# Side-chain swaps in a minibinder against RaiA

The only tryptophan of the ribosome-associated translation inhibitor RaiA lay in the binding site, on a β-strand just ahead of two methionines. An 84-residue helical minibinder covered this strand with its helix 2, while its helix 3 reached from the strand to a neighbouring target helix rich in basic residues.

Target sequence: MNISVKSVHFHADQKLVNYIEKKISRLNRYFDRTNIEAEVHLKLQDNGGRVQDKITEVKLHVPGGWMMDKKTSKTFESAINASVDTLRRQLLRHKEKTNGHGRIIEE

Starting binder sequence: MSRRERYEARIRRLLRRIEAAIERLGGDIPAQDAENFRYMAGHVAAKLAAGELNERQLRFAVYFLLMLYDELLYQERAARRRRQ

This is the structural model for those sequences.
Amino acid sequence: MNISVKSVHFHADQKLVNYIEKKISRLNRYFDRTNIEAEVHLKLQDNGGRVQDKITEVKLHVPGGWMMDKKTSKTFESAINASVDTLRRQLLRHKEKTNGHGRIIEE
Amino acid sequence: MSRRERYEARIRRLLRRIEAAIERLGGDIPAQDAENFRYMAGHVAAKLAAGELNERQLRFAVYFLLMLYDELLYQERAARRRRQ
């Protein structure tokens, strides 16, 4: 799995990048011998107060298409955890429709 | 109706259902979560309007919107439990 982590208008420290890469890489176990690319964009949002919200946008490029999820939280870590949970649910539903072989069902 | 037209009709109906579900939730979810749901659904809507989806991509868009709608139904159930 190739994982690209990019921050918009700030520099994410290596500890955060490592955390994100670790969490996203857990999704790799739902793919067999497939080149999967993940793009993660990290953004800060000013909500008119003193505490900026943290935004993660995750896009997975999978065989036959893409999946995406966007989360907003007080930390990037909690936003990415929520994104991984959502994407995991989506992947499991697709796996169930492919007779347990991890293939996308064609109608 | 062609297979392509059937997928496009399903997408338009799912987009309406997603918006209705977001509105039913109202203040039961943070405004930013509602905005993020609209952003994701809007991404599909824009691609459909631009004619950027072939039949395979249309089918995948239907599945994506179904998963998004299912997440919204989960949020509605969670909100109902909090009111109990």

All structures and effects on binding were computed, and none was measured. Each variant was built on and compared with the parent sequence, meaning the best design up to that point.

## The surface around target W66

The first swap was F64I in binder helix 3, where the phenylalanine had rested against target W66 and M68. The predicted verdict was reduced binding. The variant could not be placed on the target with confidence, so its contacts were unknown. A shorter, branched side chain may have covered the strand less well than a ring.

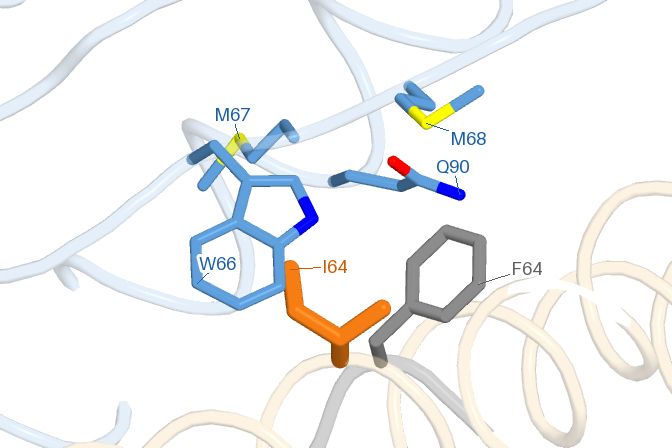
Binder swap F64I beside target W66, M67, M68 and Q90, with the old side chain in gray, the new one in orange and target residues in blue. Throughout, dashed lines are the polar contacts of just the one model drawn; only those that persist from model to model count as bonds in the text.

F64Y added a hydroxyl to that same ring beside target W66 and M68. It was predicted to be highly beneficial for binding and entered the parent sequence. The tyrosine lay against target W66 and M67 and hydrogen-bonded to the backbone of M68. It probably gained by pairing with a polar backbone group while keeping an aromatic surface against the strand.

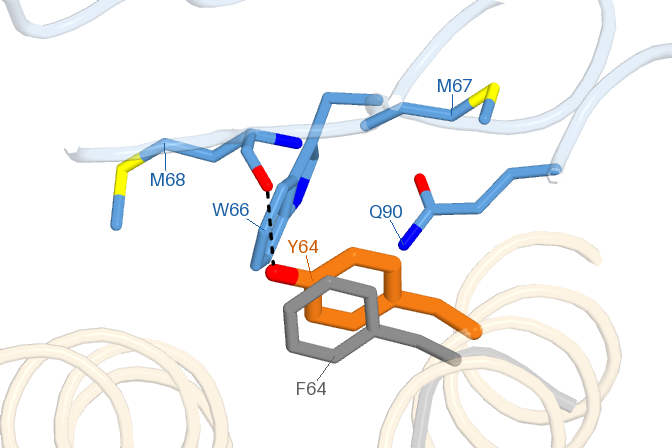
Binder swap F64Y with target W66, M67, M68 and Q90.

In helix 2, H43F replaced a histidine that touched target W66 and M68 and hydrogen-bonded to target K59. The swap was modelled as destabilizing for binding and was dropped. Phenylalanine kept the nonpolar contacts but could not make the hydrogen bond, and binder V44 lost touch with target W66. The larger ring may have fitted this spot less comfortably.

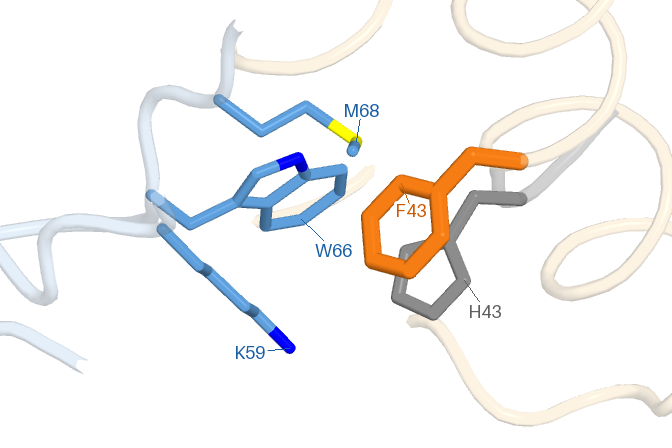
Binder swap H43F with target K59, W66 and M68.

## Target T72 and the basic helix

One variant combined G27P in helix 1 with Q32S in helix 2. The glycine had no consistent target contact, while the glutamine leaned on target T72. Binding-wise, the variant was predicted to be improved, and both swaps were carried forward. Serine still touched T72, proline had no regular partner, and binder V44 lost its contact with target W66. These contacts did not explain the gain, and neither swap was tested alone.

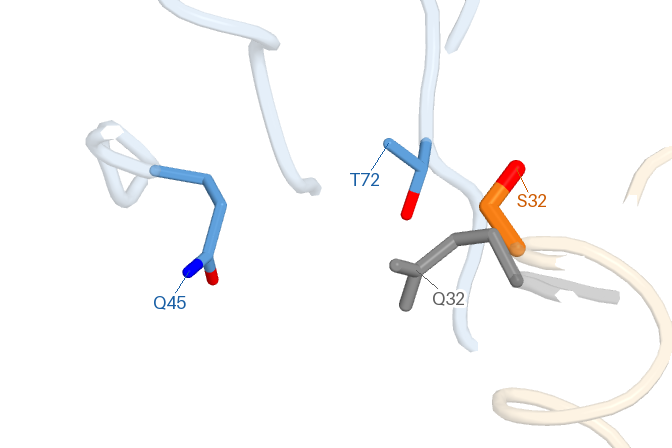
Binder swap Q32S with target Q45 and T72.

D70N removed the charge from a helix 3 aspartate that lay against target R93. As a result, predicted affinity fell sharply. The asparagine met target I104 instead, and the binder shifted. Helix 2 traded partners: binder S32 and N36 let go of target T72 and binder Y39 lost its hydrogen bond to target E57, while binder E35 paired with target K70 and binder N36 bonded to target D69 and the K70 backbone. The negative charge had probably helped position the binder against the basic helix.

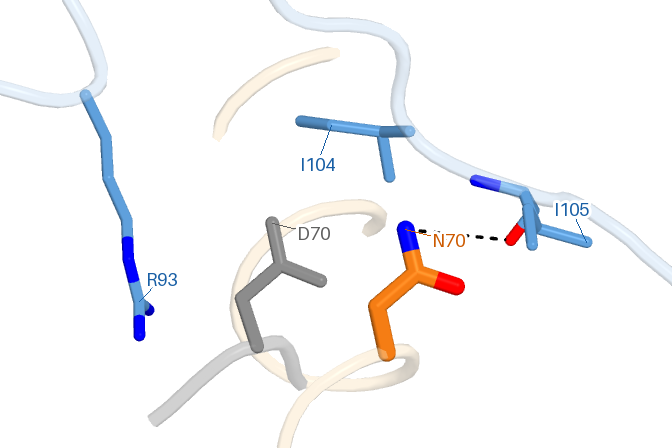
Binder swap D70N with target R93, I104 and I105.

Y63Q and Y74W were made together in helix 3, where Y63 had touched target H94, K97 and I104, and Y74 had touched target R89. The computed verdict was reduced binding. Glutamine only grazed K97, tryptophan found no lasting contact, and helix 2 traded partners as it had with D70N. Lost packing along the target helix was a plausible cause, though the two swaps' effects could not be separated.

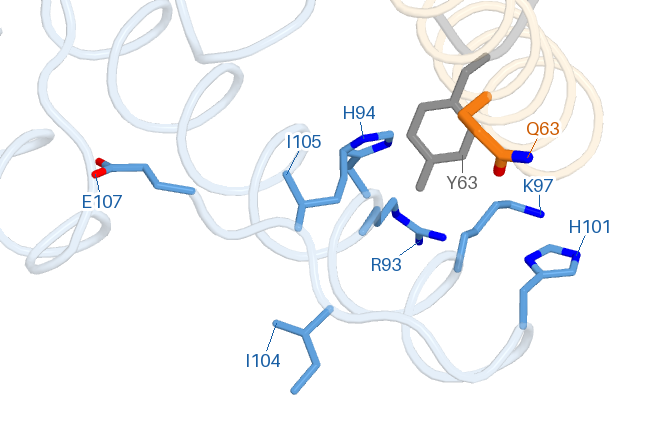
Binder swap Y63Q with nearby target residues, including R93, H94, K97 and I104.

## Along binder helix 3

Y64M replaced the tyrosine that sat against target M67 and bonded to the backbone of target M68. It was expected to be strongly detrimental relative to the parent sequence. Methionine touched only target W66, and binder N36 gained a hydrogen bond to the backbone of target K70. A flexible chain with neither ring nor hydroxyl apparently could not stand in for tyrosine.

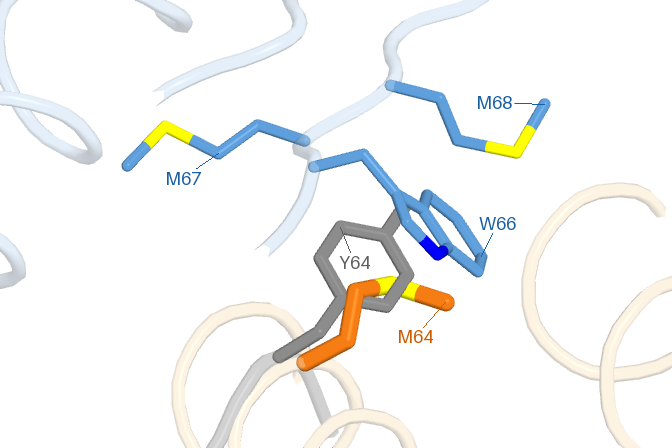
Binder swap Y64M with target W66, M67 and M68.

Further along the helix, Q75W replaced a glutamine that just brushed target R89. The model classed the swap as strongly destabilizing for binding. Tryptophan made no persistent contact, the binder moved, and helix 2 again left target T72 and E57 for new bonds to D69 and K70. The large ring may have been hard to accommodate in the original orientation, even at so peripheral a position.

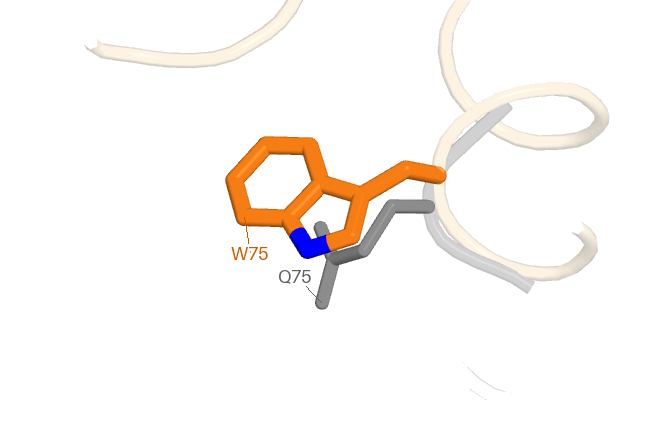
Binder swap Q75W, with the old binder laid onto the new pose and no target residue near enough to draw.

R59H altered a helix 3 arginine that had no regular partner on the target. Predicted binding was essentially unchanged, and the parent sequence was kept. Histidine likewise made no stable contact. Binder Y63 lost its packing against target H94 and K97, which suggested that those particular contacts were dispensable.

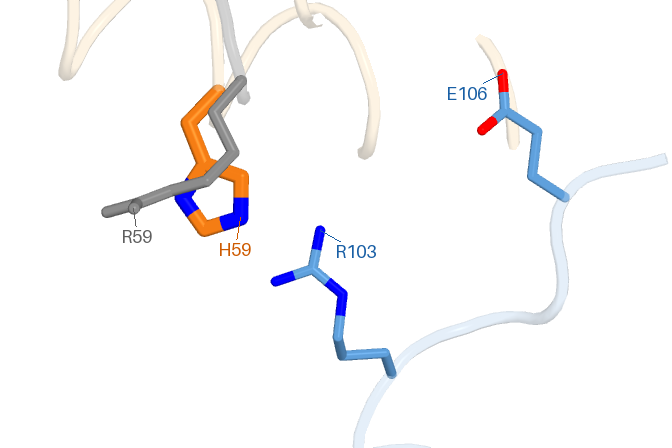
Binder swap R59H with target R103 and E106.

## Binder helix 2 and the target strand

N36T changed the helix 2 asparagine that lay against target K70 and hydrogen-bonded to target T72. With this swap, computed affinity dropped steeply. No reliable bound arrangement emerged. Threonine can also form hydrogen bonds, but its shorter reach and branched shape may have made it a poor substitute for the amide.

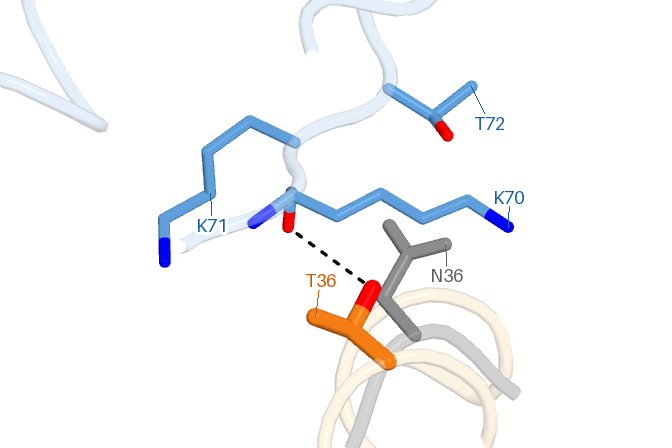
Binder swap N36T with target K70, K71 and T72.

H43I replaced the helix 2 histidine, which in this parent sequence touched target W66 and M68 without bonding to K59. The modelled verdict was about equal binding, and the swap was not kept. Isoleucine made only light contact with M68, while target K97 left binder Y63 and formed a salt bridge with binder D70. That bridge may have offset the lost packing. Taken with H43F, the result suggested that extra hydrophobicity here brought no benefit.

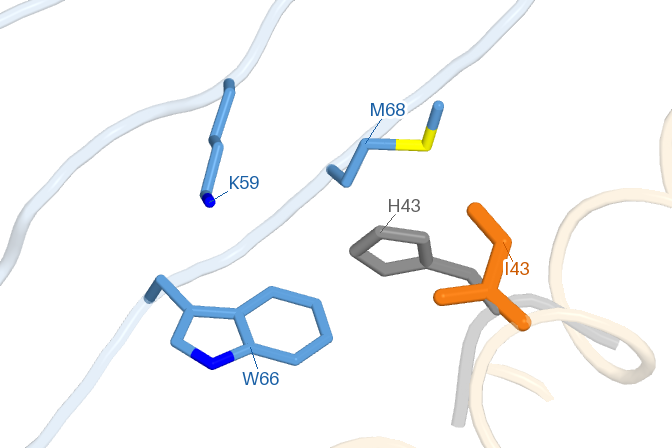
Binder swap H43I with target K59, W66 and M68.

## Between the target strand and helix

Y63R and Y64F changed adjacent binder tyrosines. The first had touched target H94, K97 and I104, and the second had engaged target M67 and the M68 backbone. The pair was predicted to be highly detrimental to binding. Arginine only skimmed target G64, G65 and H94, while phenylalanine lay on target W66, M67 and M68 without a hydrogen bond. The binder shifted, and its S32 left target T72. Both the missing hydroxyl and a positive charge near the basic helix could have contributed.

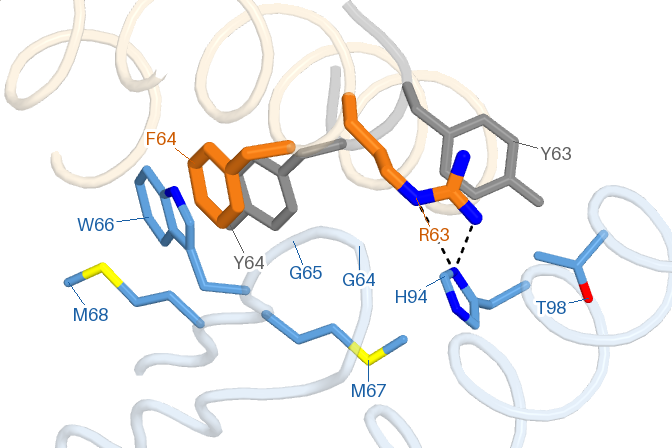
Binder swaps Y63R and Y64F with target G64 through M68, H94 and T98.

N36L was paired with M67Y. Binder N36 had engaged target K70 and T72, and binder M67, in helix 3, had nestled against target M67 and Q90. The combination was computed to be severely destabilizing for binding. The complex was too uncertain for contacts to be read. Loss of the amide, crowding by the new ring, or both might have been responsible.

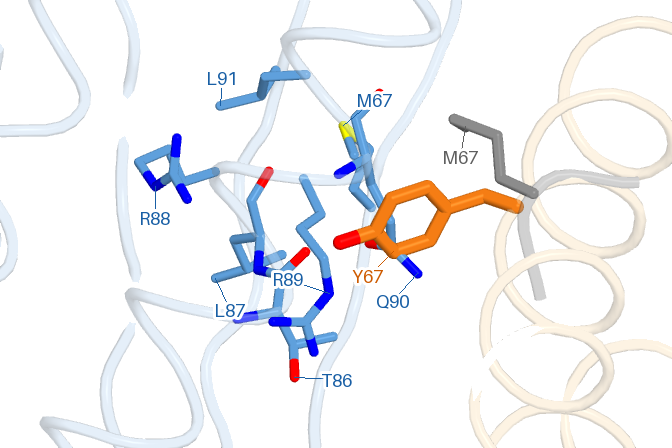
Binder swap M67Y, laid onto the parent's pose, with target M67 and T86 through L91.

Y64F alone removed the hydroxyl through which the binder tyrosine, seated on target M67, bonded to the backbone of target M68. Binding-wise, the variant was badly impaired in the prediction. The ring lay against target W66 and M68, but binder H43, F60 and Y63 lost contacts with target M68, V62 and H94, respectively. This mirrored F64Y and suggested that the hydroxyl helped seat the surrounding interface.

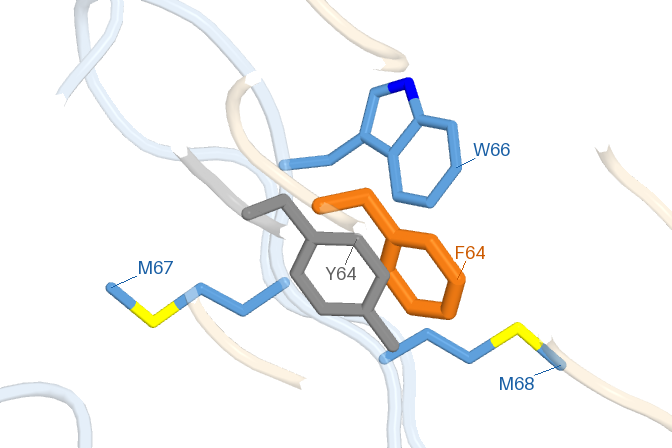
Binder swap Y64F with target W66, M67 and M68.

## The charged rim

V62K put a positive charge in place of a helix 3 valine with no sustained target contact. Predicted affinity held, and the parent sequence stayed as it was. Lysine just reached target E106 in the C-terminal tail, and binder Y63 lost touch with target K97. A glancing approach between exposed opposite charges was probably worth little.

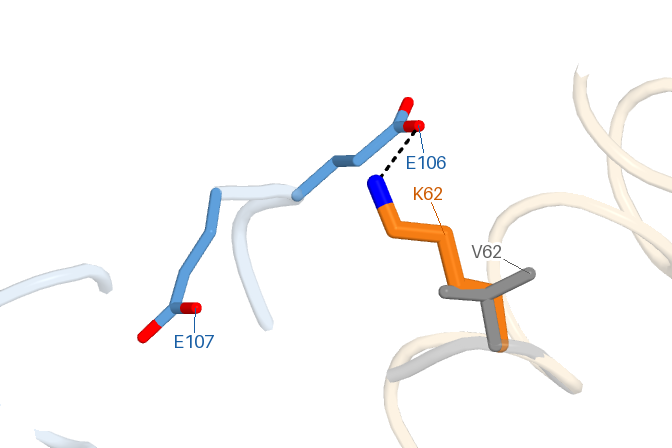
Binder swap V62K with target E106 and E107.

E71W replaced a helix 3 glutamate that touched target T86 and formed a salt bridge with target R89. The predicted verdict was greatly reduced binding. Tryptophan lay against R89 without the charge pairing, and helix 2 traded partners as it had with D70N. Packing against the arginine seemed a poor replacement for complementing its charge, although the added bulk may also have mattered.

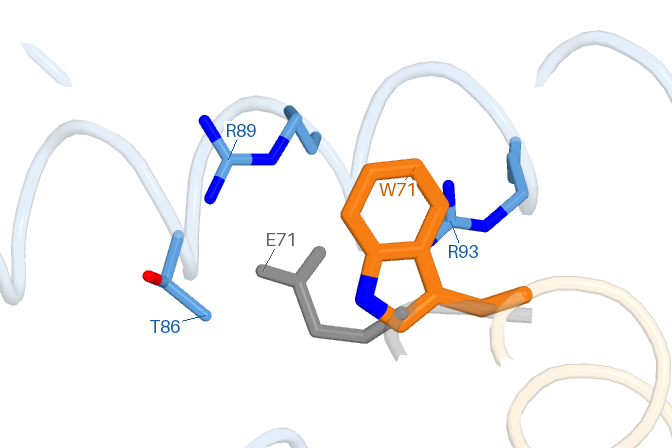
Binder swap E71W with target T86, R89 and R93.

## The target strand from its glycine turn to T72

Y64E placed a carboxylate where the binder tyrosine had met target M67 and the M68 backbone. It was expected to be very detrimental relative to the parent sequence. Glutamate touched and hydrogen-bonded to target W66, and binder E71 gained a salt bridge with target R93. However, the binder shifted, and its Y39, M40 and H43 lost interactions with target E57, M68 and W66, respectively. A charge was probably ill suited to this largely nonpolar patch.

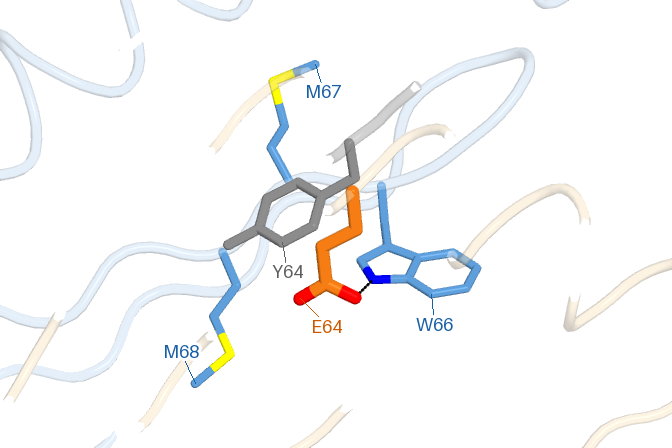
Binder swap Y64E with target W66, M67 and M68.

F60E placed a carboxylate one turn earlier in helix 3, where phenylalanine had covered target V62, G64, G65, W66 and M67. The swap was modelled as stabilizing for binding and joined the parent sequence. Glutamate kept the contacts with target G64, G65 and W66. Binder M67 reached target H94 and binder E71 gained a salt bridge with target R93, although binder Y64 lost its backbone hydrogen bond. The smaller, acidic side chain may have let helix 3 settle more favorably against the basic helix.

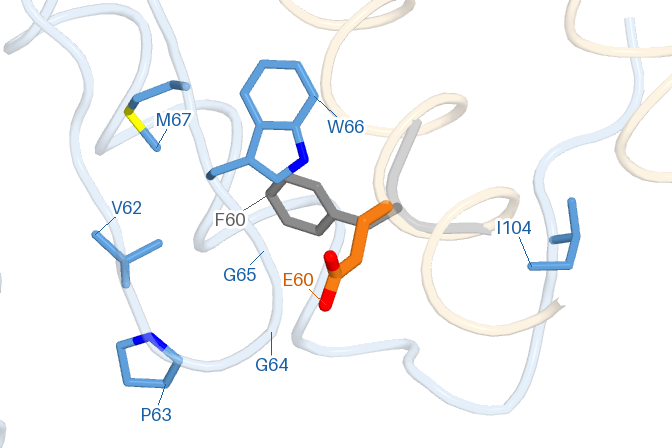
Binder swap F60E with target V62 through M67 and I104.

N36H put an imidazole ring in place of the helix 2 amide that touched target K70 and bonded to target T72. Predicted binding was severely impaired. As with the other variants that changed this asparagine, the model gave no trustworthy placement. The position appeared to depend on the size and bonding geometry of asparagine, beyond polarity alone.

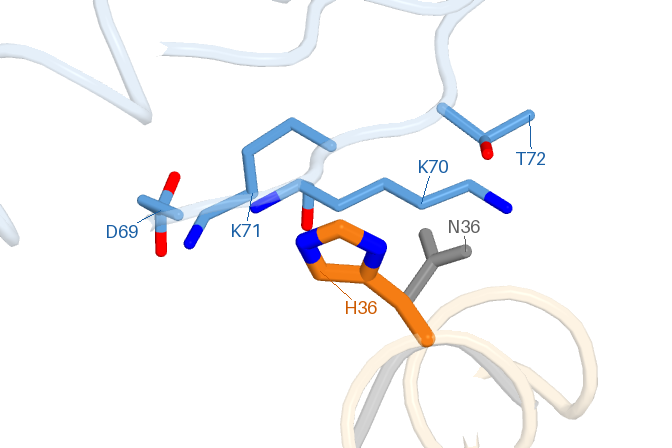
Binder swap N36H, laid onto the parent's pose, with target D69, K70, K71 and T72.

## The whole interface

The best design carried G27P, Q32S, F60E and F64Y, and was predicted to bind far better than the starting sequence.

Final binder sequence: MSRRERYEARIRRLLRRIEAAIERLGPDIPASDAENFRYMAGHVAAKLAAGELNERQLREAVYYLLMLYDELLYQERAARRRRQ

Its interface was modelled with confidence. Helix 2 followed the target strand from W66 to T72, and helix 3 spanned the strand and the basic helix. At the rim, binder Y7 and R59 touched target I104, and binder R10 hydrogen-bonded to the backbone of target I105.

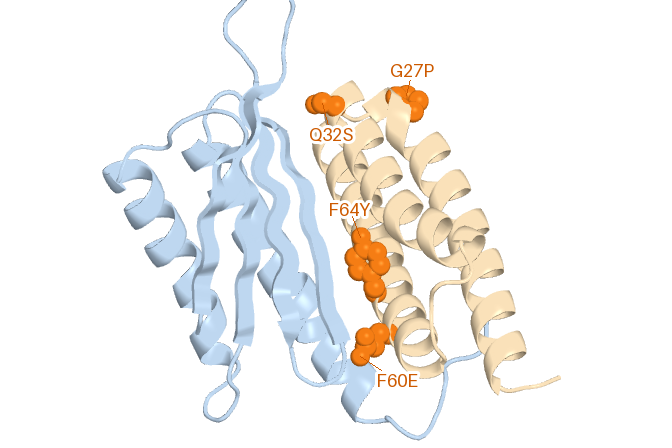
The final complex, with the target in pale blue, the binder in pale orange and side chains that differ from the start as orange spheres.

Against target W66, M67 and M68, the predictions favored tyrosine at binder position 64 over phenylalanine, isoleucine, methionine or glutamate. Its backbone hydrogen bond was absent from the final model, so that bond may not have been its whole advantage. Beside target K70 and T72, they favored asparagine at binder position 36. Binder Y39, M40 and M67 supplied further packing, though none was varied alone.

Facing target R89, R93 and K97, the predictions favored acidic side chains at binder positions 70 and 71. They also preferred glutamate to phenylalanine at binder position 60, and supported P27 and S32 as a pair. The case for binder tyrosines 63 and 74 rested only on combined swaps, while positions 43, 59 and 62 each tolerated a replacement without gain.

The changes to avoid were replacing binder N36 or Y64, removing the charge at 70 or 71, and introducing phenylalanine at 43 or tryptophan at 71 or 75. Several helix 3 variants with weaker predicted binding also lost the distant hydrogen bonds from helix 2 to target T72 and E57, so the predictions favored designs that kept both helices seated together.